Mutations in a minibinder against a Rieske domain protein

The target is a Rieske domain-containing protein from Sulfolobaceae.

Target sequence: MRTCLNLTEIPEGDPVKVHAGDQLVVLVRIGRKVWAISPYCPHKGADIWKGDVINEKIRCYLHGYIYDLNTGRPVFVPYPEKYGKWRETGNLVEFPVSEEGEQVCVTISGPSQ

Starting binder sequence: GPPTEEELEERAEDLFQMIYFFIVLGGNANARRAIRERVEELPKKYIRKVIQMLEDMAPEIADDPEAQARRAEMLALLRAK

The two are predicted to dock like this:
């Protein structure tokens, strides 16, 4: 599945949900850079678009997990052990993004080739 | 079925984690709304546990006036229940 949008349709710095066929995808734009991610925080599935984008990182609003948009990896999980067990998280699920003129296109892999 | 004691204790720990991150990192309007909703859903017995944990964290933010203000805000919210 491939979905294209004009770059100007994606707000600067604020996550937005878009449809890519039957799936929801969250887009983040900083200047001409665009990332496409799963709408759900890998920690406990919170709506990632409700968070904040700072310095090419996204922070989940629910528990404060911060993920690097370039790698999808968690870069900050500040929960001292004395307030509970260290809480594991996965990585952001990211989708390929390509620039095609004034558009960006997101590719979401399906089961068929 | 109704939540078990263990489930309620897990919710209280989860609520403290949400508030802890809000205090230390600052949060947005969605974070505040989620905290208020979880406070409403949790029985007072467990709210008192969260209050105690917030009181115990004070030394961790002693040098951070903005975190101190956010902690005061959260304590007021919890105590109003």
């Amino acid at each position: 599945m491939r979905t294209c949008l004009n770059l100007t349709e994606i707000p600067e710095g604020d996550p937005v949900k878009v449809h890519a066929g039957d799936q929801l995808v969250v887009l983040v734009r900083i200047g001409r850079k665009v990332w496409a991610i799963s709408p759900y925080c890998p920690h406990k599935g919170a709506d990632i678009w409700k968070g904040d984008v700072i310095n090419e990182k996204i922070r989940c609003y629910l528990h404060g997990y911060i993920y690097d948009l370039n790698t999808g990896r968690p870069v900050f999980v500040p929960y001292p052990e004395k307030y509970g067990k260290w809480r594991e998280t996965g990585n952001l699920v990211e989708f390929p993004v390509s620039e095609e003129g004034e558009q960006v296109c997101v590719t979401i892999s399906g089961p068929s080739q | 079925g109704p939540p078990t004691e263990e489930e309620l204790e897990e919710r209280a720990e989860d609520l403290f984690q949400m508030i802890y991150f809000f205090i230390v990192l600052g949060g947005n309007a969605n974070a505040r709304r989620a905290i208020r909703e979880r406070v409403e859903e949790l029985p007072k017995k467990y709210i008192r546990k969260v209050i105690q944990m917030l009181e115990d964290m004070a030394p961790e933010i002693a040098d951070d006036p903005e975190a101190q203000a956010r902690r005061a805000e959260m304590l007021a919210l919890l105590r109003a229940k």

Nothing here is measured: structures and outcomes alike are computed predictions.

1. Problem: The starting binder is the first reference, meaning the best design so far. What does Tyr20→Leu, in its first helix, do? Solution: The design ranks about the same, so Tyr20 stays. Tyrosine rests against target Pro80 and Tyr83, and leucine against target Tyr79 and Tyr83. Either side chain seems able to cover part of this ring-rich loop.

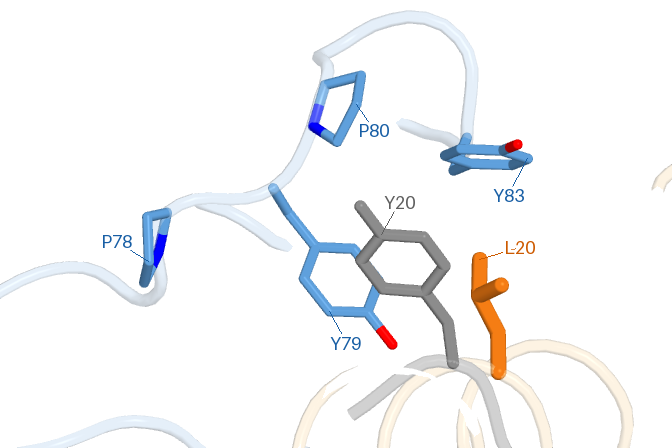
Tyr20→Leu, with the old side chain gray, the new one orange, and target Pro78, Tyr79, Pro80 and Tyr83 blue. Throughout, dashed lines are the polar contacts of just the one model drawn; only those that persist from model to model count as bonds in the text.

2. Problem: How does Asn28→Gln fare in the loop after the binder's first helix? Solution: It ranks worse. Asn28 hydrogen-bonds to target Asp52 and the backbone of target Lys50, whereas glutamine only leans on target Tyr61. One extra carbon probably carries the amide out of position.

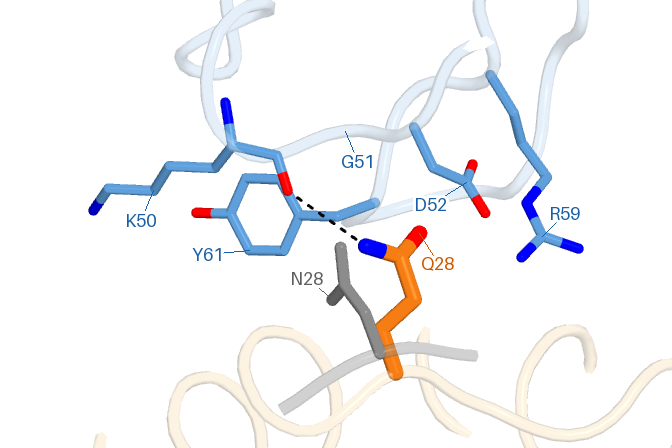
Asn28→Gln near target Lys50, Asp52 and Tyr61.

3. Problem: What follows from Leu25→Asn and Gly26→Asn, where the first helix meets the loop? Solution: The design comes out far ahead in the prediction and becomes the reference. Asn25 keeps the contact with target Phe76 and adds a backbone hydrogen bond to target Arg59, while position 26 retains its own. Farther away, binder Glu13 and Phe16 gain contacts with target Trp86. The helix may sit better overall, but neither mutation can be credited alone.

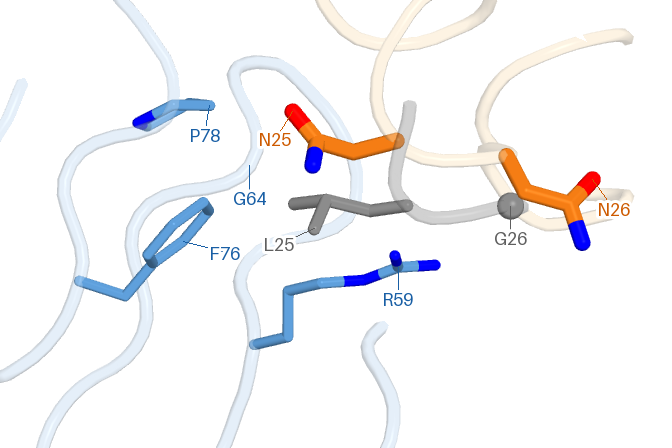
Leu25→Asn and Gly26→Asn beside target Arg59, Phe76 and Pro78.

4. Problem: Does pairing Glu13→Arg in the first helix with Arg38→Glu in the second help or hurt? Solution: It is expected to hurt greatly. Glu13 forms a salt bridge with target Lys85 and a hydrogen bond with target Trp86, while Arg38 only grazes target Leu62. Neither replacement holds a contact. Placing a positive charge near Lys85 is a plausible cause, though it is not tested separately.

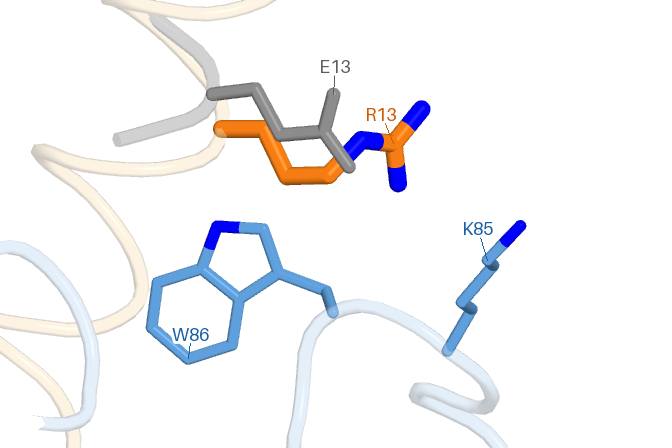
Glu13→Arg with target Lys85 and Trp86.

5. Problem: What about Phe16→Leu in the first helix with Asn26→Asp in the loop? Solution: Binding is predicted to be much weaker. Leucine still meets target Trp86, but binder positions 25 and 26 lose their backbone bonds to target Arg59, and binder Gln17 loses its backbone bond to target Tyr79. Despite its charge, Asp26 forms no salt bridge with Arg59. Either mutation could be responsible.

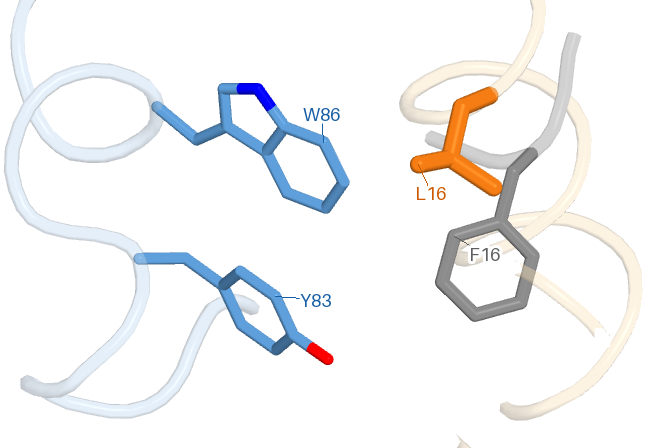
Phe16→Leu with target Tyr83 and Trp86.

6. Problem: How do Tyr20→Lys and Phe21→Trp, neighbors in the first helix, compare with the reference? Solution: Together they rank far worse. Tyr20 covers target Tyr79, Pro80 and Tyr83, and Phe21 nestles among target Arg59, Leu62, His63, Gly64, Pro78 and Tyr79. The new design cannot be placed reliably, so crowding by tryptophan or a poorly accommodated lysine charge remains conjecture.

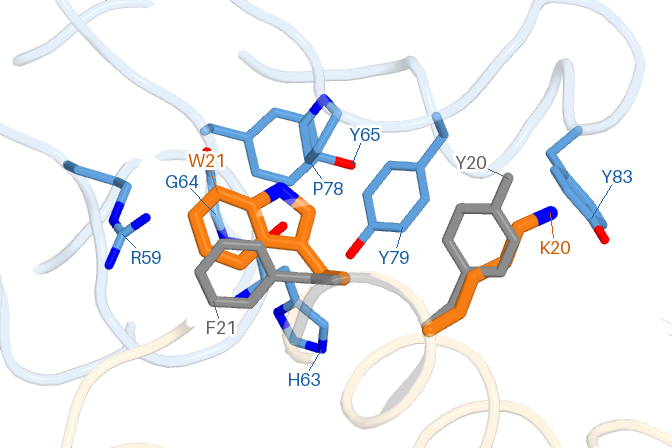
Phe21→Trp and Tyr20→Lys laid onto the reference's pose, near target His63, Pro78, Tyr79 and Tyr83.

7. Problem: What happens with Asn30→Gln and Ala31→Lys in the second helix? Solution: The design falls far behind in the prediction. Asn30 hydrogen-bonds to the backbone of target Lys50 and lies against target Tyr61, which Ala31 just brushes. Longer side chains may not fit here, but the modelled complex is too uncertain to show why.

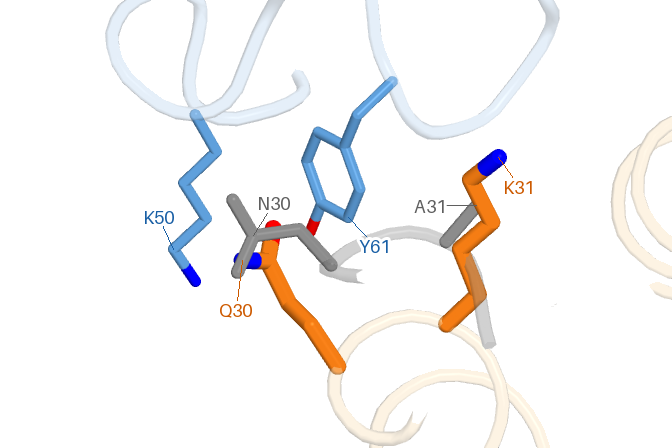
Asn30→Gln and Ala31→Lys beside target Lys50 and Tyr61.

8. Problem: Suppose Asn25→Leu restores the first helix's original leucine, alongside Ala31→Gly in the second. What changes? Solution: The ranking hardly moves, and the reference stands. Leu25 contacts target Phe76 and Pro78, while binder positions 25 and 26 give up their backbone bonds to target Arg59. Gly31, like alanine, only skims target Tyr61. Nonpolar contact may offset the lost bonds, and Asn25 appears replaceable in this setting.

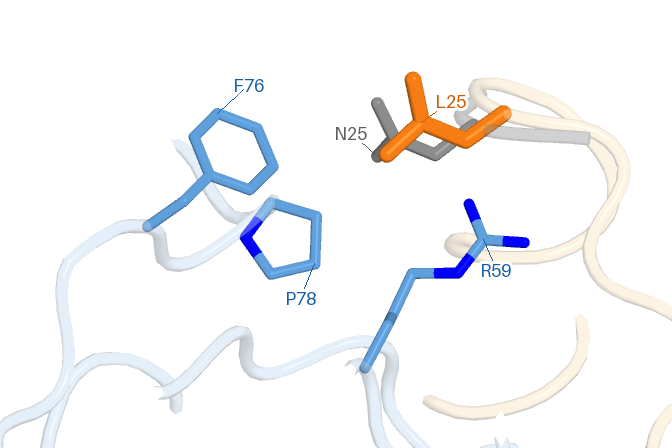
Asn25→Leu with target Arg59, Phe76 and Pro78.

9. Problem: What does Ala31→Ser do on its own in the second helix? Solution: This design is predicted to bind more tightly and becomes the reference. A glancing contact with target Tyr61 turns into a hydrogen bond to its backbone. Serine adds a hydroxyl with little bulk, which apparently outweighs the loss of binder Asn26's backbone bond to target Arg59.

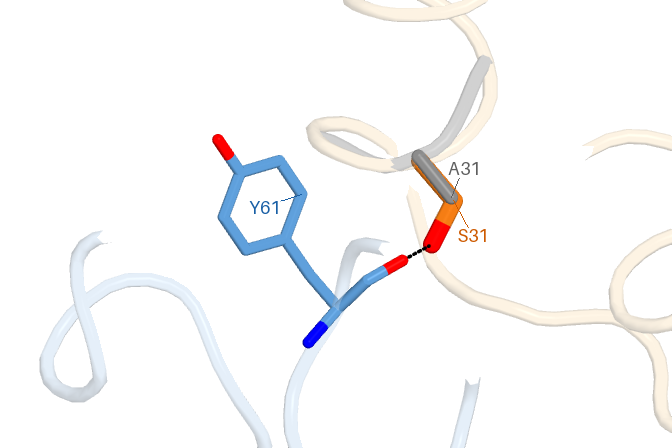
Ala31→Ser beside target Tyr61.

10. Problem: How does the binder respond to Gly27→Pro and Asn28→Asp in its loop? Solution: It ranks far worse. Position 27 loses its backbone bond to target Arg59, and Asp28 merely grazes target Lys50, without asparagine's hydrogen bonds. Binder Ser31 also loses its bond to target Tyr61. Proline may distort the loop, and aspartate may repel target Asp52, but their effects cannot be separated.

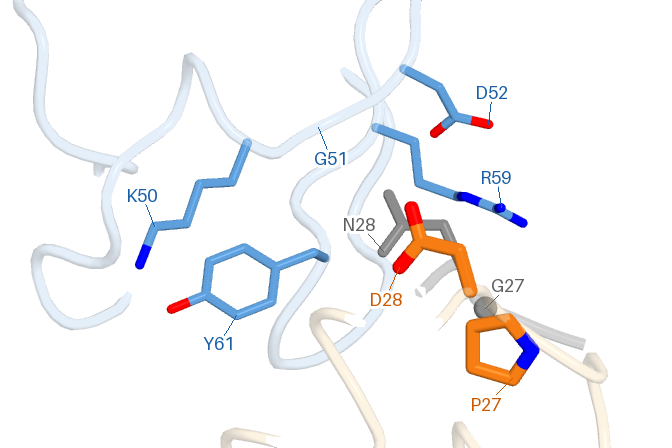
Asn28→Asp and Gly27→Pro near target Lys50, Asp52 and Arg59.

11. Problem: Where does Gln17→Met, in the first helix, rank? Solution: It comes out roughly level, so Gln17 is kept. Methionine loses glutamine's hydrogen bond to target Tyr65 and contact with target His63. It retains the backbone bond to target Tyr79 and lies against that ring and target Tyr83 and Trp86. A flexible nonpolar chain among aromatic rings plausibly compensates.

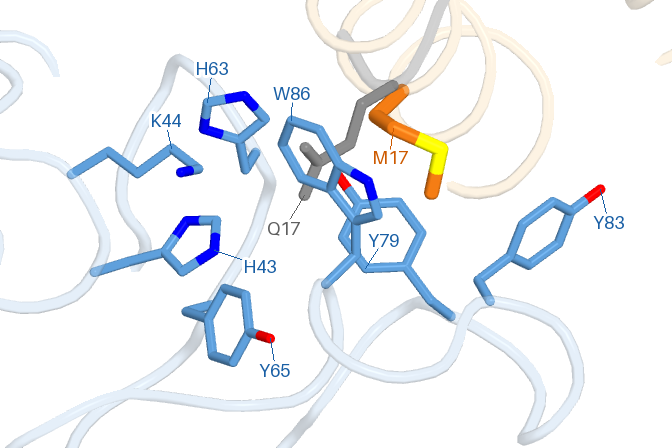
Gln17→Met among target His63, Tyr65, Tyr79, Tyr83 and Trp86.

12. Problem: What is the effect of Asp14→Gln with Phe21→Trp, both in the first helix? Solution: The pair is expected to hurt badly. Glutamine lacks the charge for Asp14's salt bridge to target Lys44, and tryptophan enlarges a closely surrounded ring. No dependable pose emerges to explain the result. Both designs containing Trp21 fare poorly, which casts suspicion on it without isolating it.

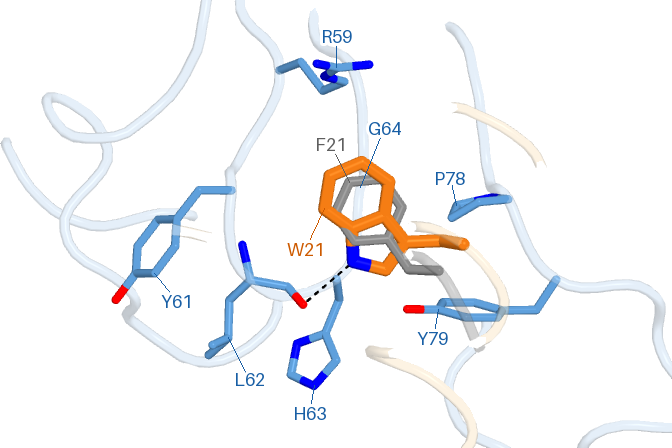
Phe21→Trp among target Arg59, Leu62, His63, Gly64, Pro78 and Tyr79.

13. Problem: How does the single loop mutation Gly27→Gln fare? Solution: The design is predicted to bind much more weakly. Glycine's backbone bond to target Arg59 disappears, and glutamine finds no lasting partner. Binder Phe21, Asn28 and Ala34 also lose some packing. The loop may need a backbone shape that glycine adopts most easily.

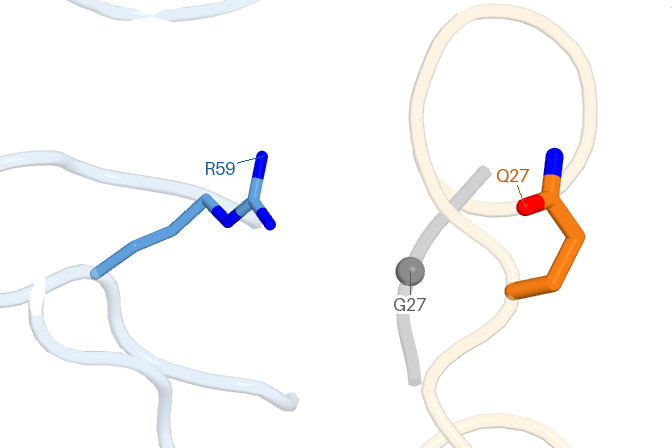
Gly27→Gln beside target Arg59.

14. Problem: Does Ser31→Met in the second helix help or hurt? Solution: It comes out far behind in the prediction. Methionine touches target Tyr61 and Leu62 but gives up serine's hydrogen bond to the target backbone. Binder Asn28 also loses its bond to target Asp52. The added bulk probably displaces neighboring interactions that matter more than the new contacts.

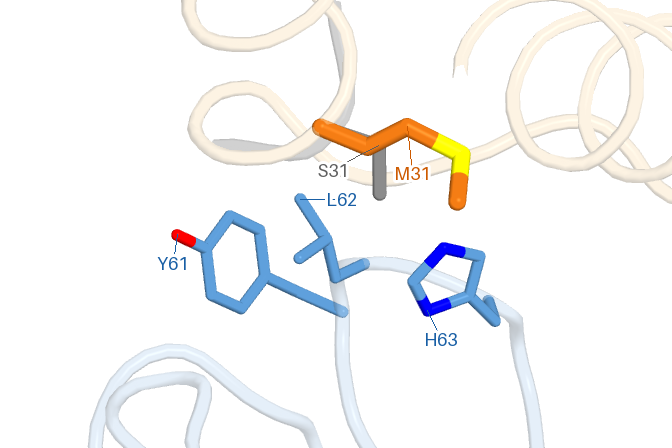
Ser31→Met with target Tyr61, Leu62 and His63.

15. Problem: What results from Phe21→Ser in the first helix and Glu60→Gln in the third? Solution: The design ranks far worse. Ser21 hydrogen-bonds to the backbone of target His63 but no longer reaches target Arg59, Leu62 or Gly64. Binder Gln60 loses glutamate's salt bridge to target Lys82 and hydrogen bond to target Tyr83. Both the missing ring and the missing charge could contribute.

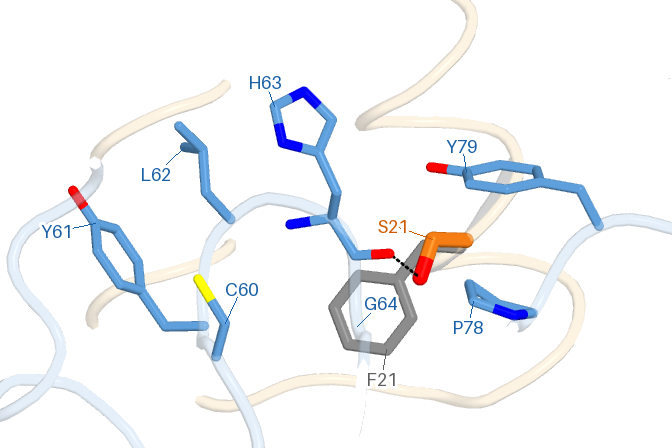
Phe21→Ser near target Leu62, His63, Gly64, Pro78 and Tyr79.

16. Problem: What if Tyr20→Lys in the first helix accompanies Asn30→Asp in the second? Solution: Much weaker binding is predicted. Lysine removes the ring that covers target Tyr79, Pro80 and Tyr83, and aspartate lacks the amide that can donate a hydrogen bond to target Lys50's backbone. Either loss might matter, but the new pose is too uncertain to interpret.

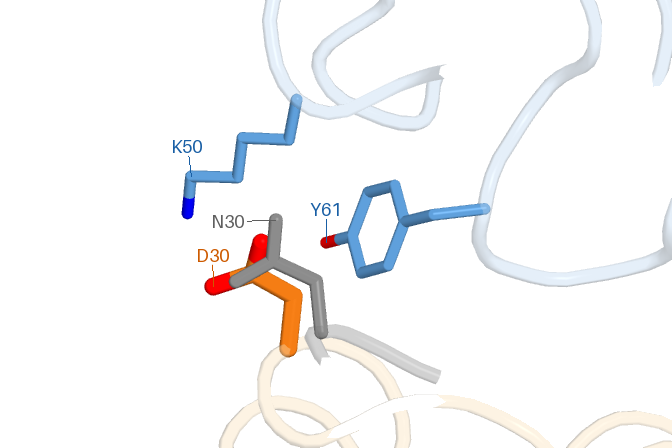
Asn30→Asp beside target Lys50 and Tyr61.

17. Problem: How does Asp14→Ala alone, in the first helix, compare with the reference? Solution: It is expected to hurt greatly. The salt bridge to target Lys44 and hydrogen bond to target His63 vanish, and binder Gln17 loses its bond to target Tyr65. Alanine makes no stable contact, suggesting that this site favors a carboxylate.

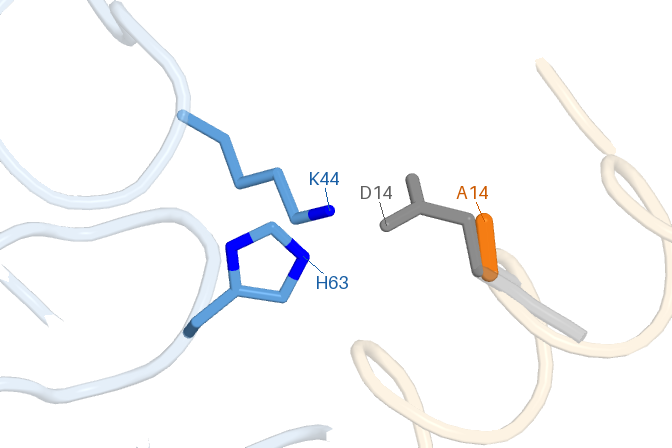
Asp14→Ala with target Lys44 and His63.

18. Problem: What does Asn28→His do in the loop? Solution: The design ranks far worse. Histidine rests against target Asp52 and Tyr61 but makes neither of asparagine's hydrogen bonds, and binder Asn30 loses its packing against target Lys50. As with glutamine, being polar seems insufficient without asparagine's reach and geometry.

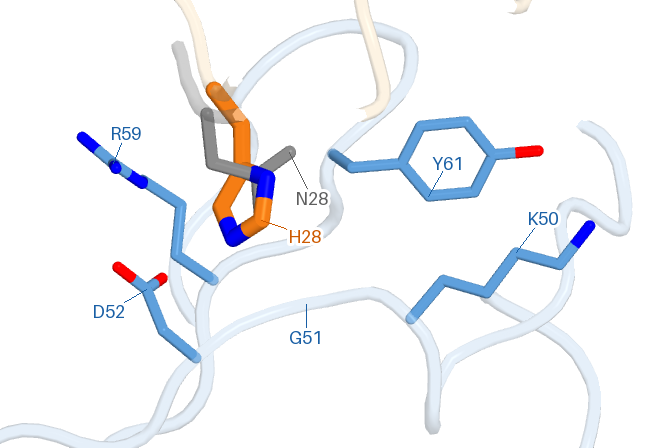
Asn28→His near target Lys50, Asp52 and Tyr61.

19. Problem: How does Ser31→Trp fare in the second helix? Solution: It lands far behind in the prediction. The hydroxyl that bonds to target Tyr61's backbone is gone, and the binder has no trustworthy placement. Together with the methionine result, this suggests too little room for a large side chain.

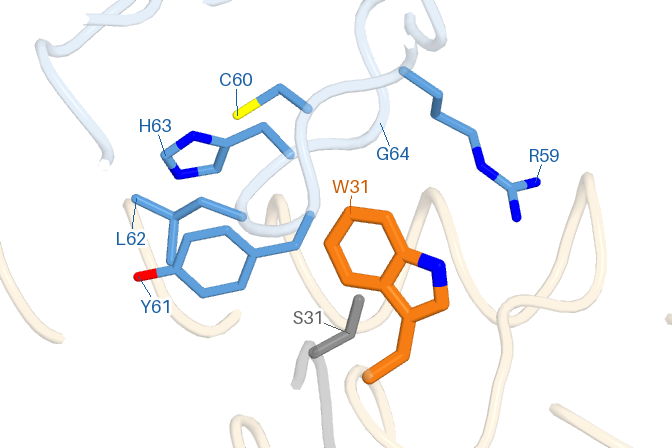
Ser31→Trp near target Arg59, Tyr61 and Leu62.

The best design overall is design 9, which carries Leu25→Asn, Gly26→Asn and Ala31→Ser and ranks far better than the starting binder. Its interface is predicted with confidence.

Final binder sequence: GPPTEEELEERAEDLFQMIYFFIVNNGNANSRRAIRERVEELPKKYIRKVIQMLEDMAPEIADDPEAQARRAEMLALLRAK

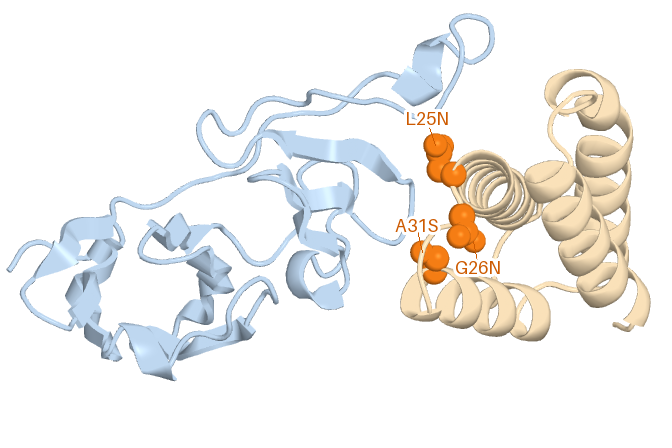
The final complex, with the target pale blue, the binder pale orange and the side chains that differ from the start as orange spheres.

The predictions favor a first helix that combines nonpolar packing with acidic side chains. Binder Phe21 fills the patch around target Leu62, His63 and Pro78, supported by binder Met18, while position 20 accepts tyrosine or leucine and position 17 glutamine or methionine. Binder Asp14, Glu13 and the third helix's Glu60 pair with target Lys44, Lys85 and Lys82, respectively, although only Asp14 is tested alone.

Around the binder's loop, the predictions favor compact residues that make hydrogen bonds: Gly27 through its backbone to target Arg59, Asn28 to target Lys50 and Asp52, Asn30 to target Lys50, and Ser31 to target Tyr61. Asparagines at binder positions 25 and 26 are expected to help when introduced together, though neither holds a steady target contact in the final model.

The mutations to avoid, by these predictions, are those that strip Asp14 of its carboxylate, replace Gly27 or Asn28, or put a bulky residue at position 31. Resizing Phe21, placing lysine at position 20 and altering Glu13, Asn30 or Glu60 also look unfavorable, but that evidence comes only from paired mutations.